# Fitting a minibinder to an aromatic face of a cystatin domain

How does a small helical protein cover exposed aromatic rings while accommodating the charges and backbone groups around them? That is the problem posed by this site on a cystatin domain-containing protein from Cyprinodontoidei.

Target sequence: RMDVPEGTWSDVKFVTDNIQELCDKVKLKVEEKTQKDFKEYKAVFYRVLDMLVLHYVIKVYVGGEYLHLWVIQSASTGELIIQLMGVQQHHKWDDPLKPF

Starting binder, 65 residues: DEALRYYEEAMRLAGDDKYLRIMISYMYNKYGKADLLRKMAETIREHPGDPDKVYKVVLDFRAAQ

Here is the predicted structure of the unmutated complex.
Amino acid sequence: RMDVPEGTWSDVKFVTDNIQELCDKVKLKVEEKTQKDFKEYKAVFYRVLDMLVLHYVIKVYVGGEYLHLWVIQSASTGELIIQLMGVQQHHKWDDPLKPF
Amino acid sequence: DEALRYYEEAMRLAGDDKYLRIMISYMYNKYGKADLLRKMAETIREHPGDPDKVYKVVLDFRAAQ
Repeated sequence: RMDVPEGTWSDVKFVTDNIQELCDKVKLKVEEKTQKDFKEYKAVFYRVLDMLVLHYVIKVYVGGEYLHLWVIQSASTGELIIQLMGVQQHHKWDDPLKPF
Repeated sequence: DEALRYYEEAMRLAGDDKYLRIMISYMYNKYGKADLLRKMAETIREHPGDPDKVYKVVLDFRAAQ
């Protein structure tokens, strides 16, 4: 068993343009995993963990409900790499934005 | 000033909704426009427990910027 201390996730923050860009870059993969076409797709809140790579959990409004996305961002040889690690559907506004 | 007054009213109406309070604080600090904060406060009052409607006010405002 490997015990890895959890790094410190930030408290919840309101969206920035950079976070919306991350969400936009993974939108097709989100639609693939959920089998939906999202006409509304707006990031609202996020939390970030800076540990080896940047981890984000992001609350995204999709018209009447929210997604929680887990996205990681890393740089290798100057190239930005963004990966969708998971999607949770059917969240509400006040559902805690918990890492998953 | 007038924006501060509406900010305080919106925060009072938001109560314990942590996410709503984070959004109100951000919009006040970034834009500080009285008509925006008034609309947010009015929306909270008219639709208690429905923060999606307040968020739509924010989305519409940002789209108009």

All structures and binding effects here are computed, and would take experiments to confirm. Each round makes one swap in the current lead, the best design so far.

## Round 1: Y19F

Binder Y19, in helix 2, rests against target V12, F45, W93 and D94 and hydrogen-bonds to the L97 backbone. What happens without its hydroxyl?

Prediction: Modelled affinity falls sharply. Phenylalanine yields no reliable pose, suggesting that the hydrogen bond helps position the ring. Y19 stays.

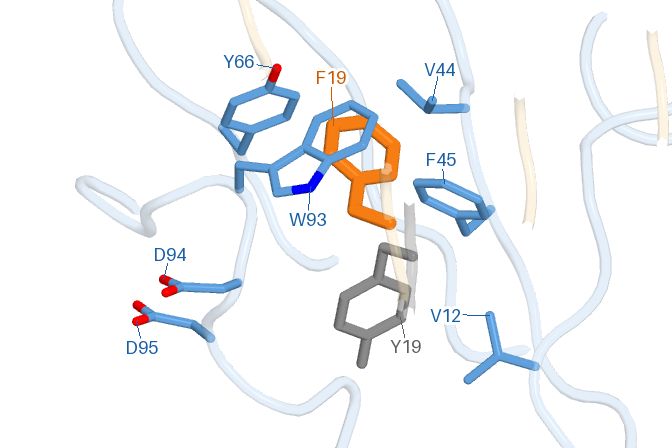
Y19F overlaid on the earlier pose, old side chain gray and new orange, with target residues including V12, F45 and W93 in blue. These views use one predicted model apiece and draw its polar contacts as dashes; a bond that most other predictions lack is treated as absent in the text.

## Round 2: K56R

Binder K56, in helix 4, only grazes target Y61. What does exchanging one positive side chain for another do?

Prediction: The design is far more likely to bind, by the model, and becomes the current lead. R56 forms a salt bridge with target E40; its broad, flat tip may engage this edge more readily than lysine's amine.

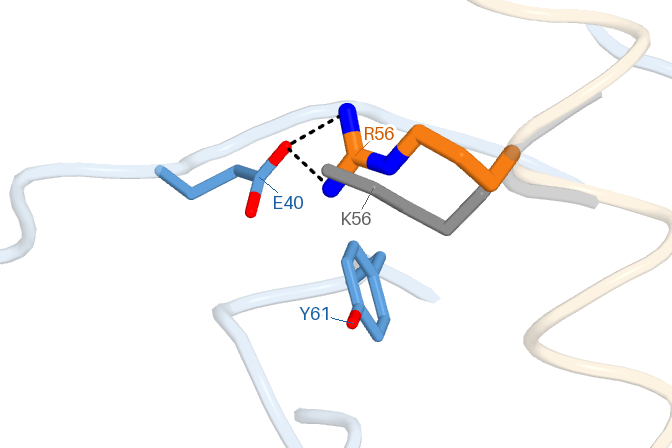
K56R with target E40 and Y61.

## Round 3: Y19F

With R56 present, binder Y19 keeps its neighbours and hydrogen-bonds to the target backbone at both D95 and L97. How does phenylalanine fare here?

Prediction: The computed effect is again strongly negative. No dependable pose emerges, so R56 apparently cannot compensate for the missing hydroxyl.

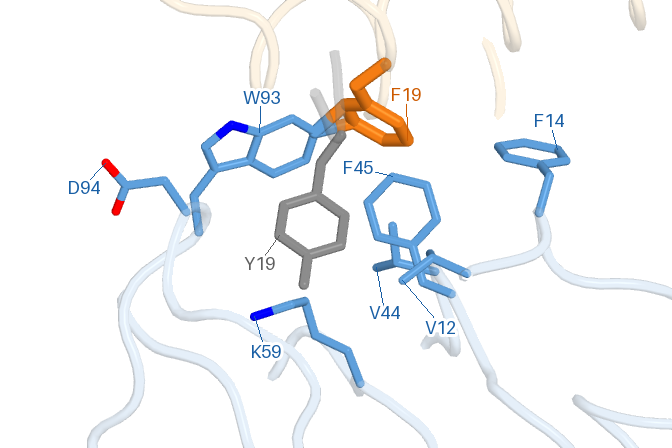
Y19F among target V12, F45, W93 and D94.

## Round 4: D52L

Binder D52, in helix 4, touches and hydrogen-bonds to target Y66. How does leucine, similarly branched but nonpolar, compare?

Prediction: By the model, binding is much less likely. The binder's placement becomes uncertain, perhaps because leucine offers neither a charge nor a hydrogen-bond acceptor. D52 stays.

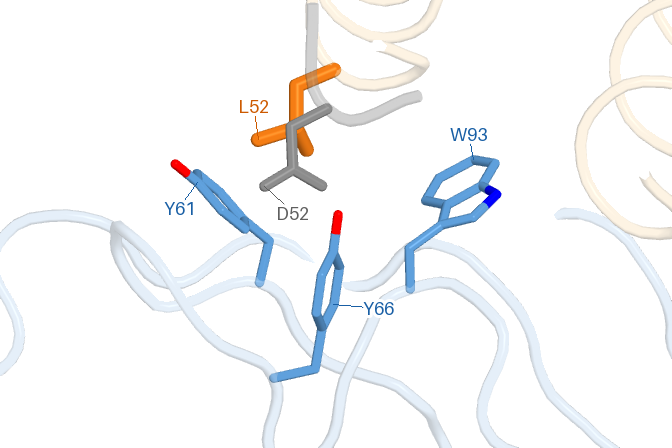
D52L near target Y61, Y66 and W93.

## Round 5: Y26L

Binder Y26, in helix 2, lies against target F14. What if leucine takes the ring's place?

Prediction: Expected affinity drops steeply, and Y26 remains. There is no convincing pose; leucine probably lacks the reach and flat face to cover that phenyl ring.

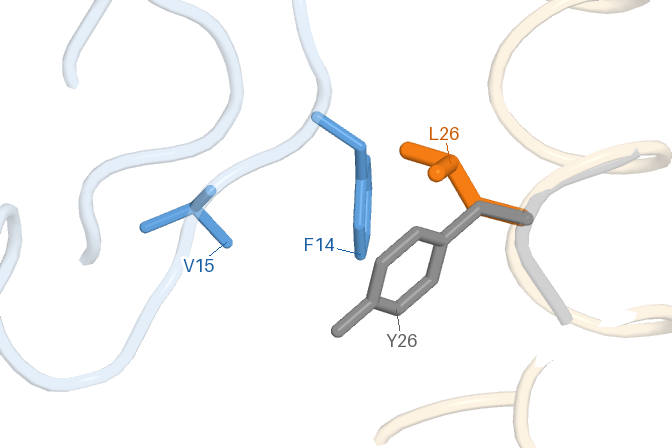
Y26L overlaid on the earlier pose, with target F14 and V15.

## Round 6: D52T

Binder D52 hydrogen-bonds to target Y66 through its carboxylate. What follows with threonine's neutral hydroxyl?

Prediction: The modelled effect is strongly negative, so D52 stays. T52 still bonds to target Y66 and touches Y61, but binder L20 loses target W93. A hydrogen bond alone seems insufficient; aspartate's charge or shape may matter too.

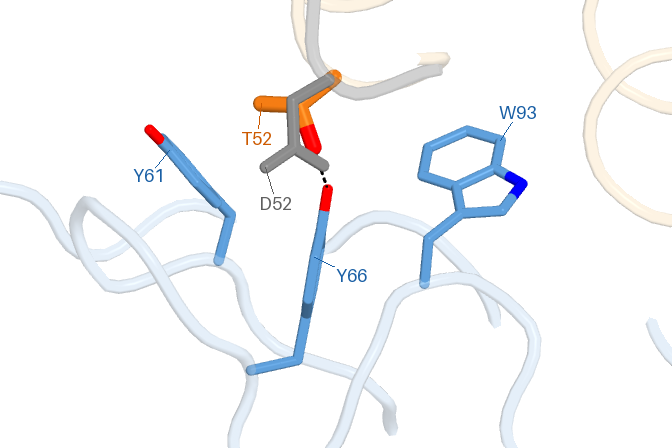
D52T beside target Y61, Y66 and W93.

## Round 7: A63E

Binder A63, in helix 4, has no lasting contact with the target. What does a longer, acidic side chain do?

Prediction: Computed affinity rises, and E63 joins the current lead. It only brushes target K42, but opposite charges attract at a distance, which could explain the gain.

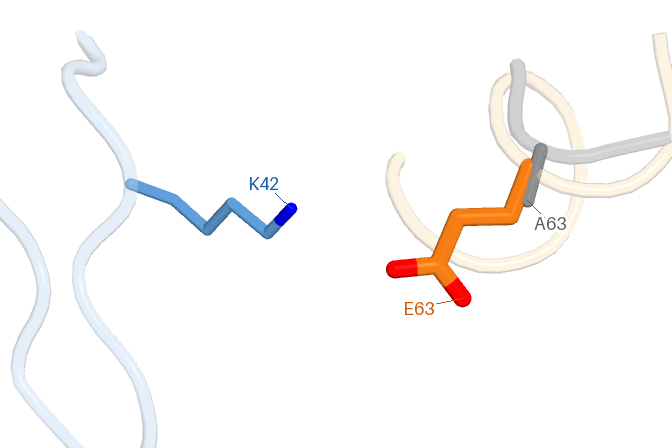
A63E with target K42.

## Round 8: D52Y

Binder D52 sits against its hydrogen-bond partner, target Y66. How does a second tyrosine suit that spot?

Prediction: The model makes binding far less likely and finds no trustworthy pose. Together with leucine and threonine, this suggests a need for a compact carboxylate, and D52 stays.

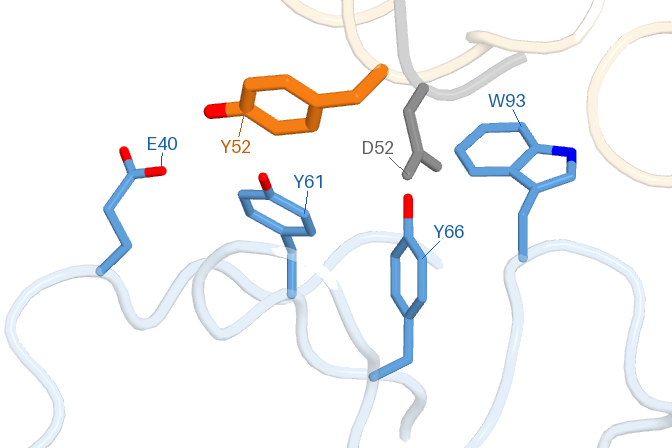
D52Y with target E40, Y61, Y66 and W93.

## Round 9: P51W

Binder P51, in helix 4, nestles against target W93. What comes of pairing tryptophan with tryptophan?

Prediction: Modelled affinity falls, and P51 stays. W51 keeps that contact, while binder Y55 gains contact with target K42 and a hydrogen bond to the A43 backbone. These contacts do not explain the decline.

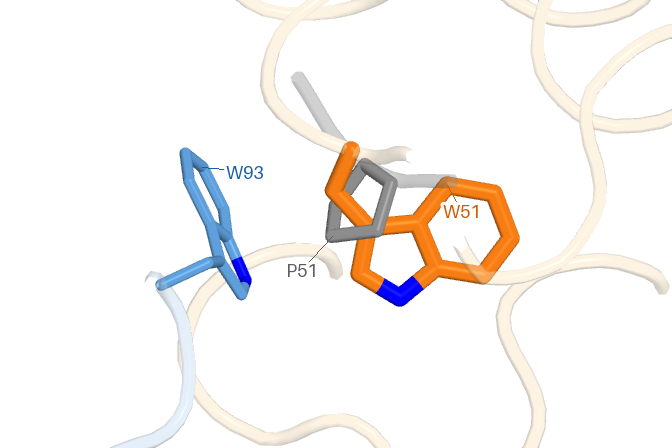
P51W beside target W93.

## Round 10: L20F

Binder L20, in helix 2, also leans on target W93. How does an aromatic replacement compare?

Prediction: The computed effect is negative, so L20 remains. F20 still meets W93, and binder Y19 gains contact with target K59. The larger ring may nudge neighbouring side chains out of their preferred fit.

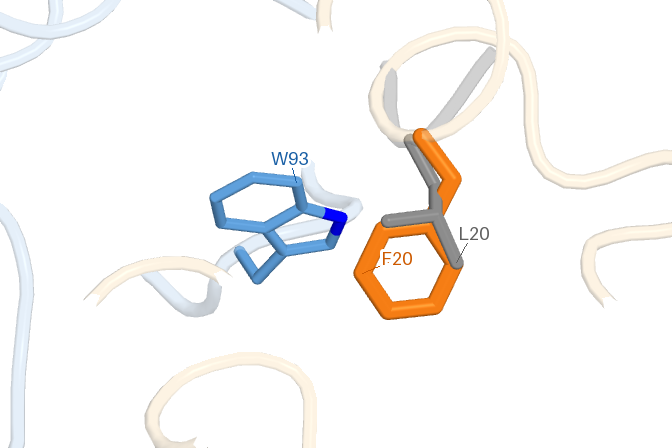
L20F beside target W93.

## Round 11: E63D

Binder E63 just reaches target K42. What happens when the same charge sits one carbon closer to the helix?

Prediction: The variant is less likely to bind, by the model. D63 holds no persistent target contact, although binder Y55 gains a hydrogen bond to the target's A43 backbone. Reach appears to matter, and E63 stays.

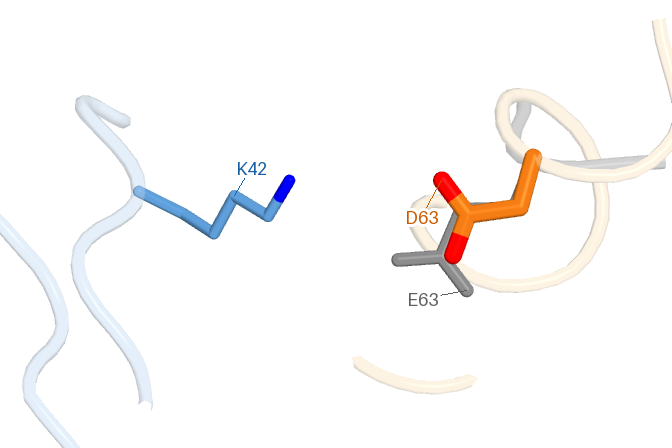
E63D with target K42.

## Round 12: I22R

Binder I22, in helix 2, fits against target V12, F14 and F45. What does arginine do there?

Prediction: Expected affinity falls a long way, and I22 remains. No clear pose forms, plausibly because burying a charge among nonpolar groups strips away its water without supplying a partner.

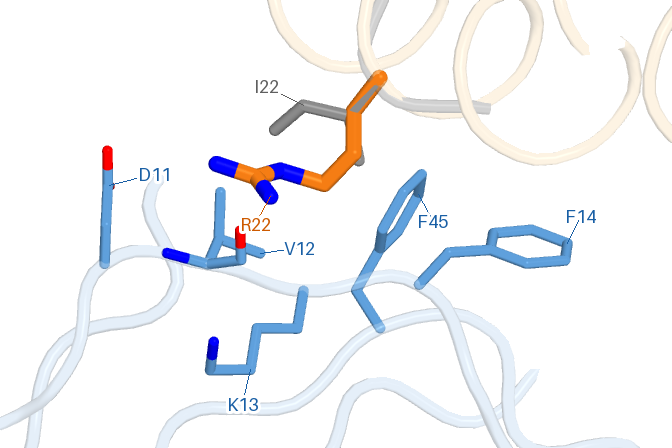
I22R overlaid on the earlier pose, near target V12, F14 and F45.

## Round 13: Y55F

Binder Y55, in helix 4, contacts target V44, Y61 and W93. What does removing this hydroxyl do?

Prediction: The modelled effect is positive, and F55 enters the current lead. It keeps those neighbours and adds target F14 and K42. The hydroxyl bonds to the target's A43 backbone only in some designs, so losing it may cost little while letting the ring settle.

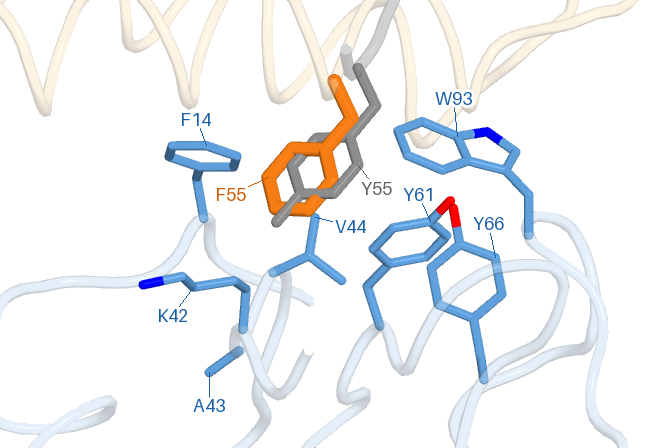
Y55F among target F14, K42, V44, Y61 and W93.

## Round 14: M23F

Binder M23, in helix 2, touches target F14 and W93. How does another ring fare in their company?

Prediction: Binding becomes much less likely in the model, with no reliable pose. Flexible methionine presumably fits a space that rigid phenylalanine cannot, and M23 stays.

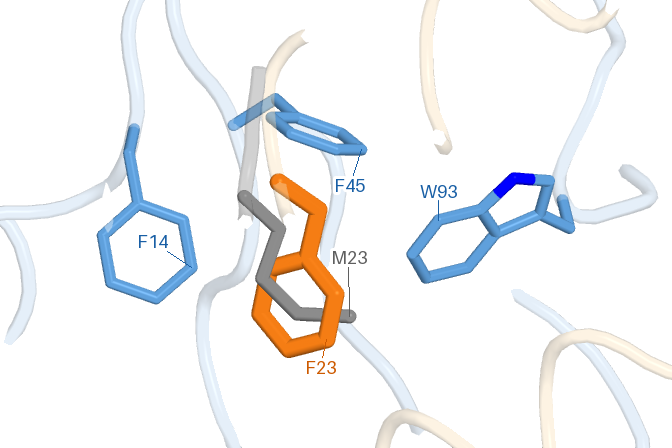
M23F with target F14, F45 and W93.

## Round 15: R56H

Binder R56 pairs with target E40. What changes with histidine, which is shorter and mostly neutral?

Prediction: Computed affinity is about unchanged, and the current lead keeps R56. H56 trades the salt bridge for packing against target Y61, suggesting that either contact can serve.

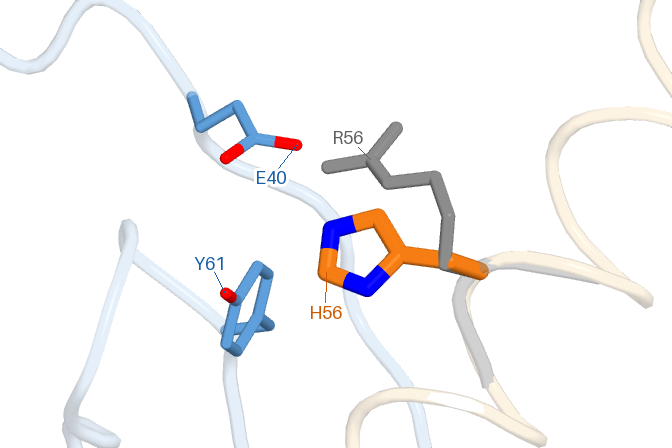
R56H with target E40 and Y61.

## Round 16: P51I

Binder P51 presents its small ring to target W93. How does branched isoleucine compare?

Prediction: Modelled affinity falls sharply, so P51 stays. I51 retains the contact, but binder L20 loses target W93, and binder I22 loses target V12 and F14. Since tryptophan also fares worse, proline's compact, constrained shape may help both helices sit together on the target.

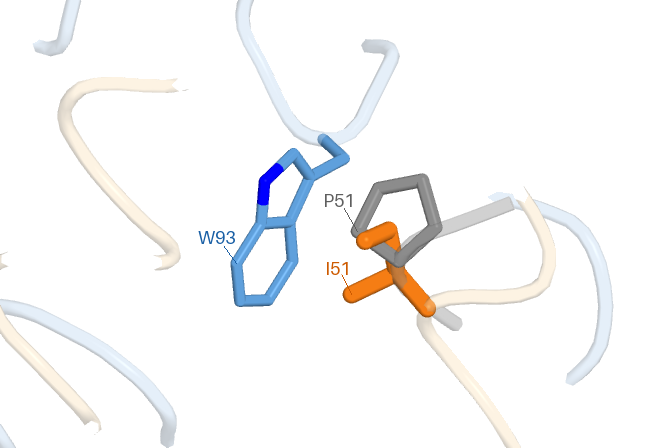
P51I beside target W93.

## The resulting design: Y55F+K56R+A63E

The best design overall carries Y55F+K56R+A63E. Its predicted affinity is far above the start's, and its confidently modelled interface includes a salt bridge from binder E63 to target K42.

Final sequence: DEALRYYEEAMRLAGDDKYLRIMISYMYNKYGKADLLRKMAETIREHPGDPDKVFRVVLDFREAQ

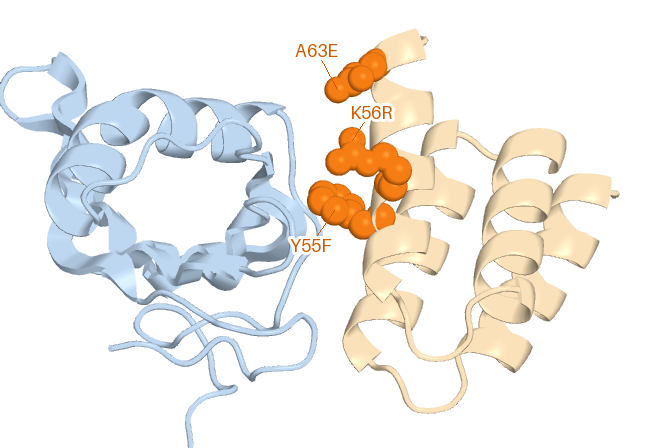
The final complex, target pale blue and binder pale orange, with the side chains of Y55F+K56R+A63E as orange spheres.

## What does this target want?

The predictions favor a closely fitted nonpolar centre. Binder L20, M23, P51 and F55 surround target W93, while binder I22 and Y26 help cover target F14. Tyrosine is preferred at binder position 19, where its hydroxyl reaches the target backbone, and phenylalanine at 55.

Around that centre, they favor binder D52 beside target Y66, arginine or histidine at 56 near target E40 and Y61, and glutamate at 63 to reach target K42. Binder D17 hydrogen-bonds to target W93 and binder R62 pairs with target D17, though no swap tests either.

The predictions argue against extra bulk at binder positions 20, 23 and 51, arginine at 22, leucine at 26, a shorter acid at 63, and giving up either the Y19 hydroxyl or the D52 carboxylate.